# Design review: a minibinder for a Streptomyces peptidoglycan-binding protein

The target was a peptidoglycan-binding domain-containing protein from an unclassified Streptomyces.

Target sequence (possibly a single domain): MNLRTHRAKLATVTLGTALAGVLAFGTSPASASASAGAINGSGTHGNDWEDEGTLTTTSYAQTNATCLWQRILSSEGVNRASGSETDFAISDIDGIFGKKTAYASAQLQKRWGLTTDAKIGPKTWTKASTHLKYVSGSTAAGGTLKLKYVGKTSSFAVTRNTKGFYQFYQDGGTRVASYKYRTCS

Starting binder sequence: HHHSASSSESKRLLKNFLYEVEEDMAEIEEARAKASSSGKISSRDRKDLQELLAELQLHLRYIEKKAPSVAKEARKAFKEFEKEVKAQ

Modelled complex:
């Protein structure tokens, strides 16, 4: 695509070790799961989000991972309640997966042709990750990778830090997209 | 249609949009820096900048619809970016 110079950086991963690549990045695709503590990945960003934990009203419901998802919702121009024309707002970004978040999530899943269940699992995260564009930085282990999420109504910066954890700016600070805590509001 | 943003939300939308414009302006400067002594950016970079312009225009239209009170300032920033892209 237009910023596909990232693929050239992936190609510089001259490691013929898809095996070692799997081992060098720890384990199977499940290693980026909620047990790692935050949304994370390695290498090129394209599939980083495919094995992330499922957000629901009762799972990871009060976390910075939920806050990142709400940041995505606010960038996509989806309604926040049945019978309302009001879109999910920046002021709705609080890291709490409540009824507004569930409704807006279902609307976005419907737009994306996914199961409309308001559960933000691997398929929904994977679709969201296709909206990430490379901006700058390194895909090498220990590198920092600057991306942006390009939504229908706005874009915002997302960084993968040297530990492979995703972080984003929200409400006066840089927030790691943690499954373990909520600091984004 | 009754779903205009509050004053506070309109200011948040504007702040985010202005930041997006600043990021896109930086991409023009990067394309210029890659240009040789000719000062001409590549056809590929020109296409990329046109795509940024189209994306930013869609985001401006959202602000015009949902936050009309800040639309004039957002449009001014968009026009500055548009002018820079067209100058390439």
């Amino acid at each position: 695509m237009n910023l596909r110079t990232h693929r050239a950086k992936l190609a510089t991963v001259t490691l013929g070790t898809a095996l070692a690549g799997v081992l060098a990045f720890g384990t199977s695709p499940a290693s980026a799961s909620a047990s790692a503590g935050a949304i994370n990945g390695s290498g090129t960003h394209g599939n980083d989000w495919e094995d992330e934990g499922t957000l629901t009203t009762t799972s990871y419901a009060q976390t910075n991972a939920t806050c990142l998802w709400q940041r995505i919702l606010s960038s996509e121009g989806v309604n926040r309640a049945s019978g309302s024309e009001t879109d999910f707002a920046i002021s709705d970004i609080d890291g709490i997966f409540g009824k507004k978040t569930a409704y807006a999530s279902a609307q976005l899943q419907k737009r994306w042709g996914l199961t409309t269940d308001a559960k933000i699992g691997p398929k929904t995260w994977t679709k969201a990750s296709t909206h990430l564009k490379y901006v700058s930085g390194s895909t090498a282990a220990g590198g920092t990778l600057k991306l942006k999420y390009v939504g229908k109504t706005s874009s915002f910066a997302v960084t993968r830090n040297t530990k492979g954890f995703y972080q984003f700016y929200q409400d006066g600070g840089t927030r790691v997209a943690s499954y373990k805590y909520r600091t984004c509001s | 249609h009754h779903h205009s943003a509050s004053s506070s939300e309109s200011k948040r939308l504007l702040k985010n949009f202005l930041y997006e414009v600043e990021e896109d302006m930086a991409e023009i400067e990067e394309a210029r820096a890659k240009a040789s002594s000719s000062g001409k950016i590549s056809s590929r970079d020109r296409k990329d900048l046109q795509e940024l312009l189209a994306e930013l225009q869609l985001h401006l239209r959202y602000i015009e619809k949902k936050a009309p009170s800040v639309a004039k300032e957002a449009r001014k920033a968009f026009k500055e970016f548009e002018k820079e892209v067209k100058a390439q």

All structures here were computed rather than measured, so every effect on binding is a prediction.

## 1. H3K

Binder H3, in the N-terminal loop, lay against target E85 and T86 and hydrogen-bonded to T86. With H3K, predicted affinity was essentially unchanged, and the starting design remained the baseline. The lysine only grazed those residues, suggesting that the histidine's contacts had contributed little.

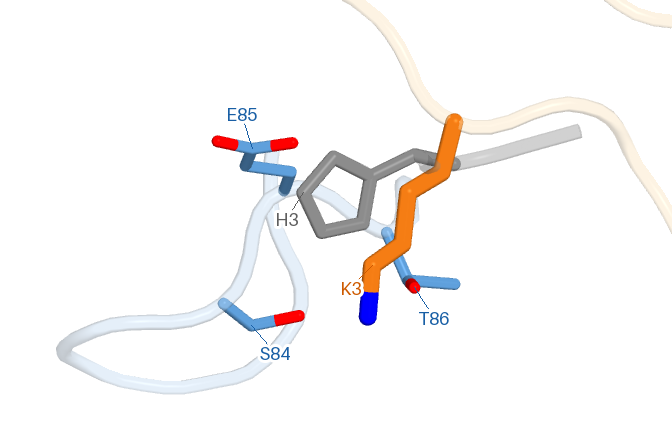
H3K near target S84, E85 and T86, with the old side chain in gray, the new one in orange and target residues in blue. Each close-up shows one of several predicted models, with close polar atoms joined by dashes; the text goes by what most predictions agree on, which may be fewer bonds.

## 2. H59K

On the binder's second helix, H59 hydrogen-bonded to the backbone of target G151 and S154 and rested against T153, S154 and S155. H59K was computed to be strongly unfavorable and was dropped. The mutant had no reliable placement on the target, perhaps because a flexible, charged chain fitted this loop less well than a compact ring.

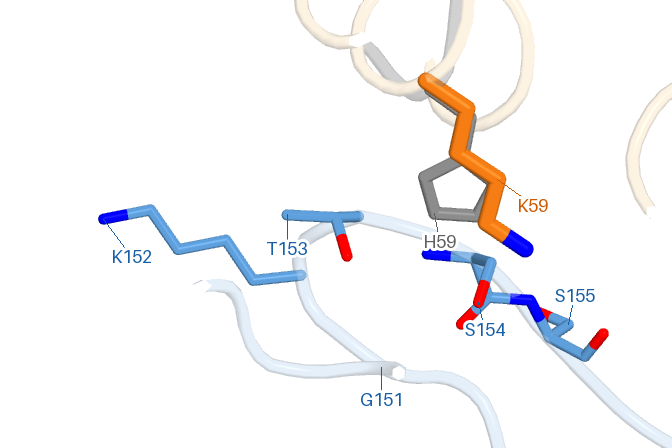
H59K overlaid on the baseline pose, with target G151 through S155.

## 3. E27K

E27, on the binder's first helix, formed a salt bridge with target K148. Predicted affinity fell sharply with E27K, and the baseline stood. No convincing bound arrangement emerged. Repulsion between the new lysine and target K148 was a plausible cause.

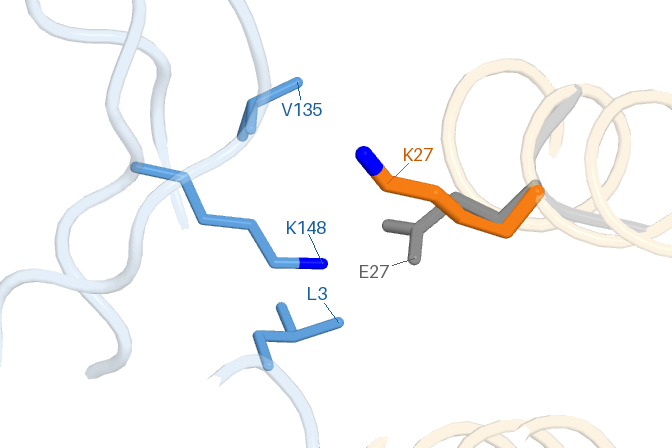
E27K superimposed on the baseline pose, beside target L3, V135 and K148.

## 4. E20Q/D48Y

Binder E20 touched target S155 and hydrogen-bonded to its backbone, while binder D48 had no consistent partner. The modelled interface deteriorated severely with E20Q/D48Y, and neither substitution was kept. The mutant could not be placed with confidence. Losing negative charge near a lysine-rich surface or adding a bulky ring might have been responsible, but the effects were not separated.

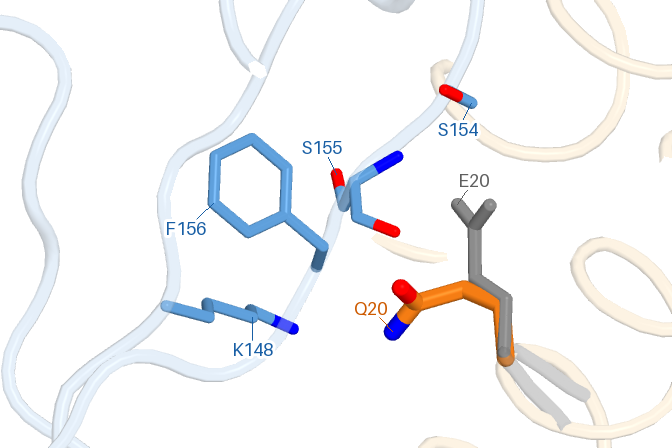
E20Q overlaid on the baseline pose, with target K148, S154, S155 and F156.

## 5. E9R/E51K

Binder E9 sat against target A89 and I90 and hydrogen-bonded to the backbone of I90 and S91, whereas binder E51 made no lasting contact. E9R/E51K was computed to be highly unfavorable and was discarded. Its binding geometry was uncertain. Arginine cannot accept hydrogen bonds as a carboxylate does, and the added positive charge may have repelled target lysines, so either substitution could have contributed.

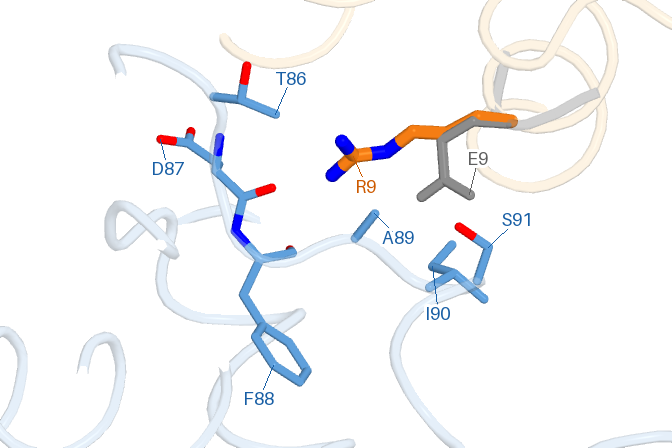
E9R placed on the baseline pose, alongside target T86 through S91.

## 6. H59Y

H59Y put a different aromatic ring where binder H59 met target G151 and T153 through S155. Predicted affinity fell steeply, so the histidine stayed. The models gave no dependable pose. Together with H59K, this suggested that the site suited histidine's size and polar groups, and that aromatic character alone was insufficient.

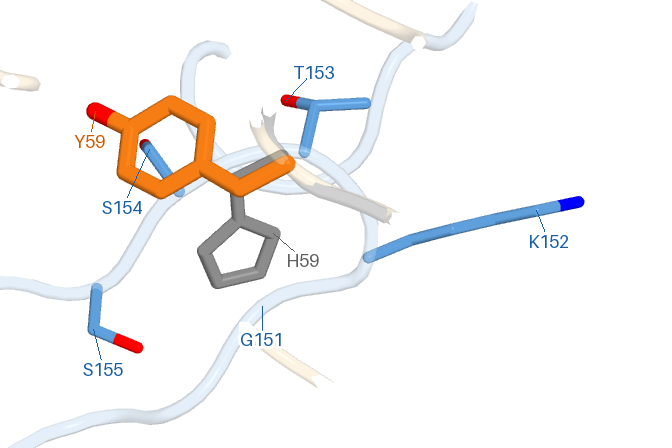
H59Y superimposed on the baseline pose, with target G151 through S155.

## 7. E55L

Binder E55, on the second helix, made a salt bridge with target K133 and leaned on V150. The modelled interface improved with E55L, which became the baseline.

Leucine gave up the salt bridge but kept the contact with target V150. Elsewhere, binder E27 gained contact with target V135, and binder K66 lost its hydrogen bond to the target E85 backbone. A nonpolar side chain probably matched the valine well enough to outweigh the lost charge pair.

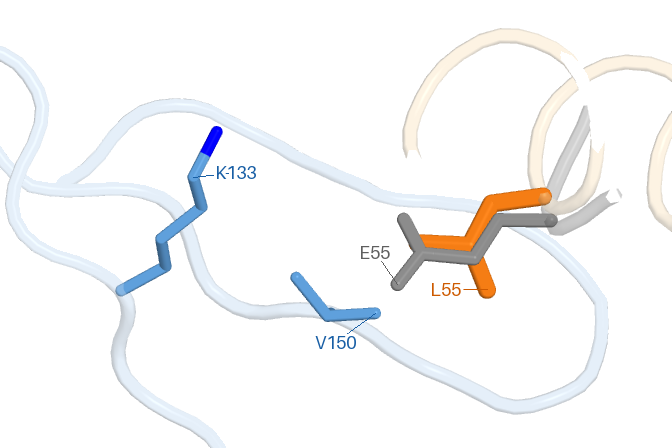
E55L beside target K133 and V150.

## 8. H3K/N16Q

In this baseline, binder H3 touched target S84 and E85, and binder N16, on the first helix, touched target I90. Predicted affinity rose with H3K/N16Q, and both substitutions were carried forward.

K3 had no regular partner, while Q16 kept target I90, reached Y169 and hydrogen-bonded to Q170. The binder shifted, bringing its E9 and R12 into new interactions with target S91. Binder E20 left target S155 for a salt bridge with K148, as binder E27 lost its own bridge to that lysine. Glutamine's extra reach was the likelier explanation, since H3K alone had been neutral, although in an earlier baseline.

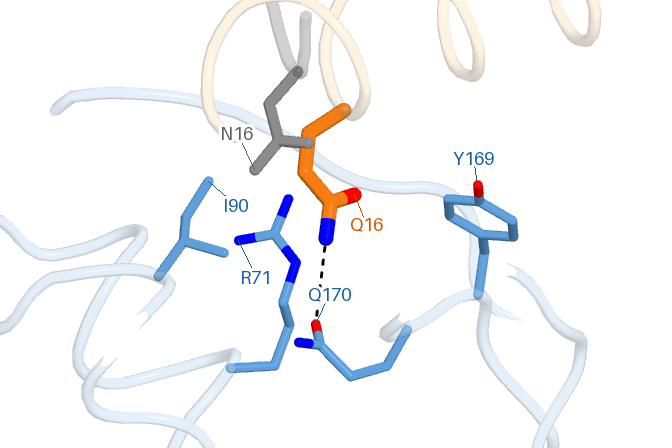
N16Q among target R71, I90, Y169 and Q170.

## 9. E27A

Binder E27 now contacted target V135, hydrogen-bonded to S136 and formed a salt bridge with K146. E27A was computed to be favorable and joined the baseline.

Alanine only brushed target V135, but binder E30, about a helical turn away, took over the bonds to target S136 and K146. Binder E23 also settled against target A157. The smaller side chain may have let a better-placed glutamate serve the same partners, without introducing the positive charge of E27K.

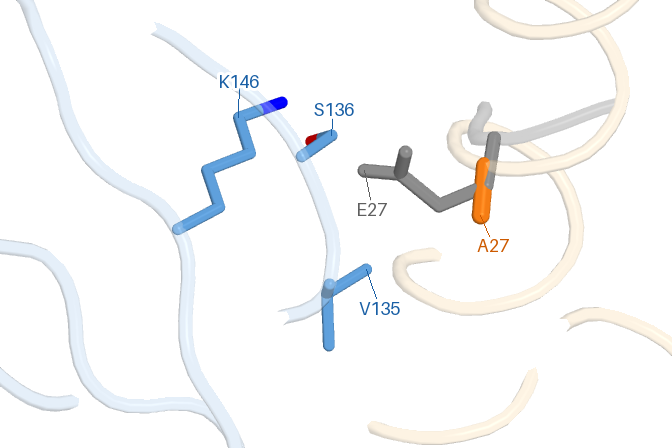
E27A with target V135, S136 and K146.

## 10. E51V/L58F

By this stage binder E51 lay against target K133 in a salt bridge, and binder L58 rested on target T153. With E51V/L58F the modelled interface deteriorated greatly, and the pair was set aside. No trustworthy complex was obtained. Valine could not keep the charge pair, and phenylalanine may have crowded the target loop, but their shares were unknown.

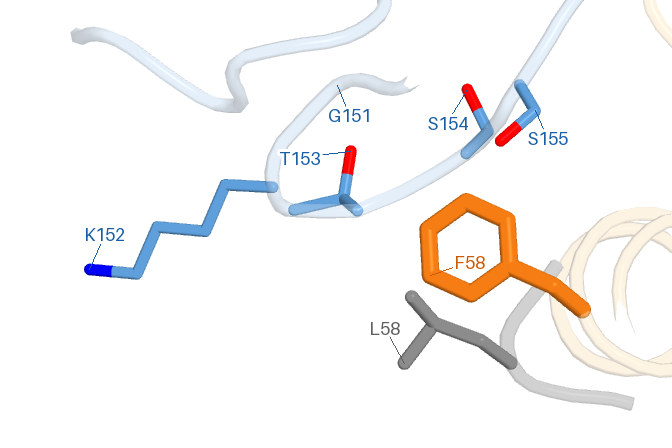
L58F overlaid on the baseline pose, near target G151 through S155.

## 11. E51Q

E51Q replaced the binder glutamate paired with target K133 by a neutral residue of similar shape. Predicted affinity fell a long way, and E51 was retained. The mutant lacked a well-defined pose. This single substitution pointed to the charge as important, and suggested that E51V could have been enough to explain the preceding result.

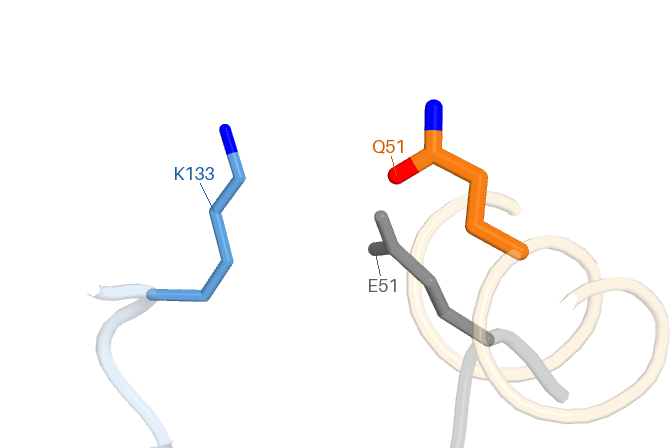
E51Q next to target K133.

## 12. Y19Q/L55I

Binder Y19 lay against target Y169, and binder L55 against target V150 and S155. Y19Q/L55I was computed to be very unfavorable, leaving the baseline in place.

Q19 held no persistent contact, and I55 reached only target V150. The binder moved, losing the links from its E9 and R12 to target S91 and from its Q16 to target Q170. Binder E20 returned to target S155, and binder H59 bonded to the target G151 backbone. Either the missing aromatic ring or isoleucine's different branching could have unsettled the pose.

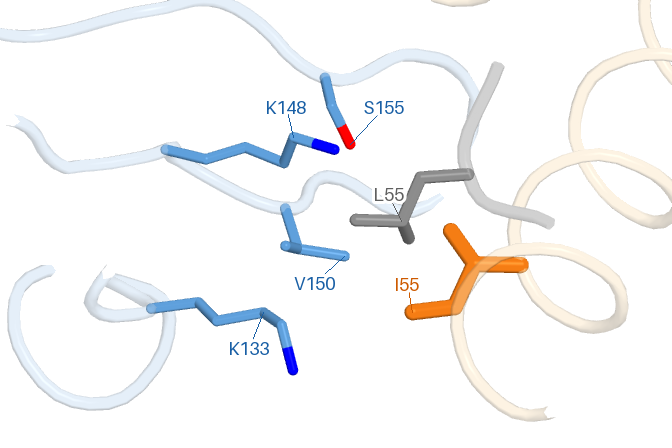
L55I with target K133, K148, V150 and S155.

## 13. H2N/L58K

Binder H2 skimmed target E85, while binder L58 sat on target T153. H2N/L58K brought a large fall in predicted affinity and was not adopted.

N2 remained just as marginal, and K58 lay against target K152. In the shifted pose, binder R12, Q16 and Y19 lost interactions with target S91, Q170 and Y169, respectively, while binder E20 and H59 regained backbone bonds to target S155 and G151. Placing two lysines together seemed the likelier problem, though it was not tested alone.

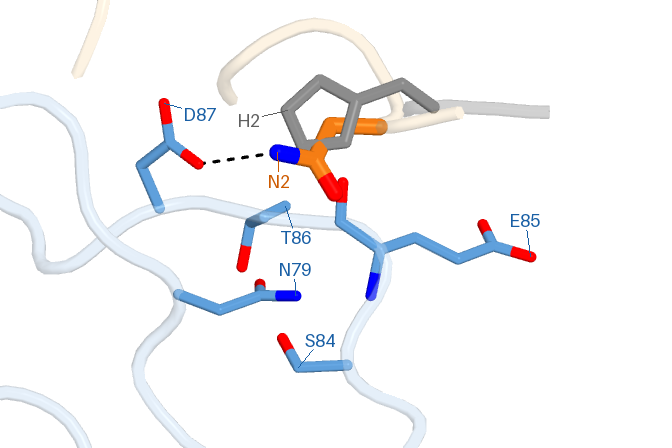
H2N with the old binder overlaid on the new pose, near target N79 and S84 through D87.

## 14. E20I/E51Q

Binder E20 bridged to target K148, touched F156 and A157, and hydrogen-bonded to the A157 backbone; binder E51 paired with target K133. The modelled interface deteriorated badly under E20I/E51Q, and both glutamates were kept. No credible pose was found. Isoleucine could not make the polar interactions, but E51Q alone had already caused a large loss, so the cost of E20I remained unknown.

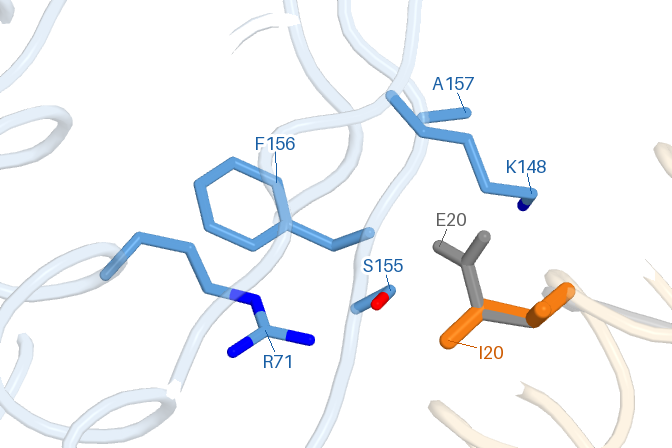
E20I placed on the baseline pose, with target R71, K148, S155, F156 and A157.

## 15. Y19I

Y19I exchanged the binder tyrosine resting on target Y169 for a branched aliphatic residue. It was computed to be strongly unfavorable, and the baseline held. The mutant's position on the target was unresolved. Hydrophobicity alone apparently could not replace the ring's reach and flat surface, a reading also consistent with Y19Q/L55I.

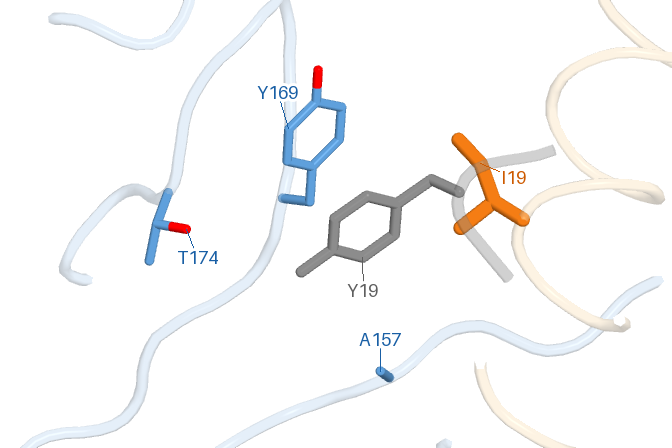
Y19I near target A157, Y169 and T174.

## 16. D24E

Binder D24 formed a salt bridge with target K148, and D24E lengthened it by a methylene group at the same charge. Predicted affinity fell heavily, so aspartate remained. There was no reliable pose to inspect, but the result suggested that the carboxylate needed precise placement beside a lysine shared with binder E20.

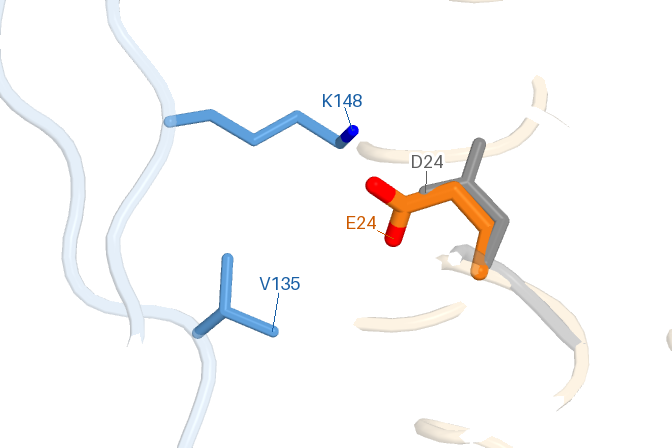
D24E superimposed on the baseline pose, with target V135 and K148.

## 17. E23V/D48T

Binder E23 touched target A157, and binder D48 had no stable contact. The modelled interface improved with E23V/D48T, making this mutant the baseline.

V23 kept the contact with target A157, and T48 gained one with target V135, while binder E20 ceased to pack against A157. Both substitutions put less polar side chains beside nonpolar target residues, which probably reduced the cost of displacing water. Neither could be credited individually.

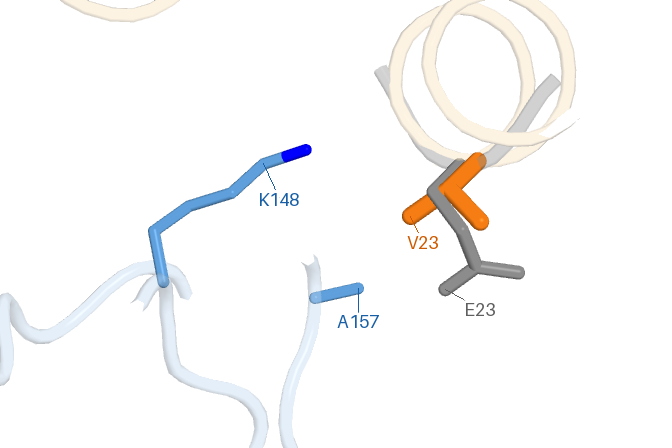
E23V beside target K148 and A157.

## 18. Q57K

Binder Q57, on the second helix, had no sustained contact with the target. Q57K left predicted affinity about level and was not carried forward. The lysine found no partner either, which probably explained why its charge was tolerated.

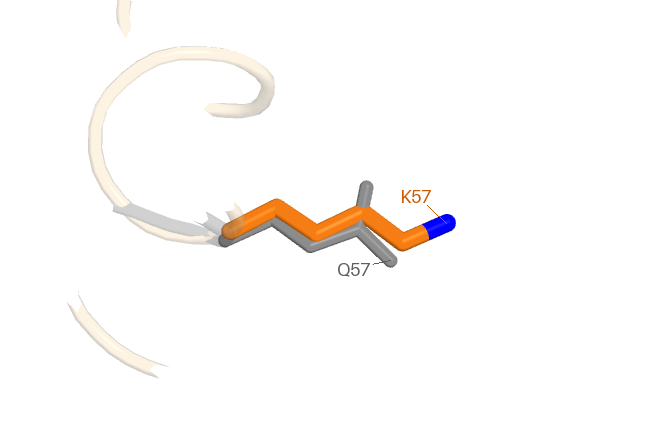
Q57K, with no target residue close enough to be drawn.

## The final design and what the target favors

The best design was mutant 17, carrying H3K/N16Q/E23V/E27A/D48T/E55L. Its predicted affinity was far above that of the start, and its interface was modelled with confidence.

Final binder sequence: HHKSASSSESKRLLKQFLYEVEVDMAAIEEARAKASSSGKISSRDRKTLQELLALLQLHLRYIEKKAPSVAKEARKAFKEFEKEVKAQ

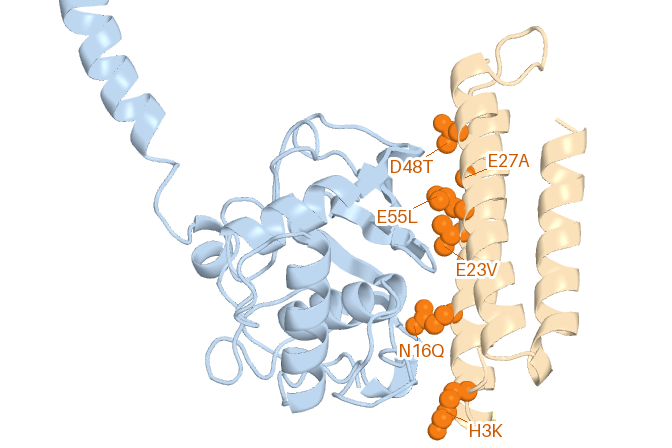
The final complex, with the target in pale blue, the binder in pale orange and side chains that differ from the start as orange spheres.

The predictions favor acidic binder residues placed against the target's strand lysines: E20 and D24 at K148, E30 at K146, and E51 at K133. Single substitutions support aspartate's length at 24 and a negative charge at 51. Beside nonpolar target residues, they favor uncharged binder side chains: L55 at V150, V23 at A157, and T48, L52 and a small A27 around V135, with V23 and T48 supported only as a pair.

Further along the modelled interface, binder E9 bonds to the backbone of target I90 and S91, and binder R12 and L13 cover I90. The predictions favor a glutamine at binder position 16 reaching target Q170, a tyrosine at 19 against target Y169, and a histidine at 59 against target S154. Binder L58 and Y62 cover target T153, while binder Y62 and K66 engage target D87.

They disfavor lysine at binder position 27, lysine or tyrosine at 59, isoleucine at 19, glutamate at 24 and neutralizing E51. Positive charge at 9 or 58, replacing E20, and isoleucine at 55 also look risky, though that evidence came only from double mutants. Binder positions 3 and 57 accepted lysine with little predicted effect.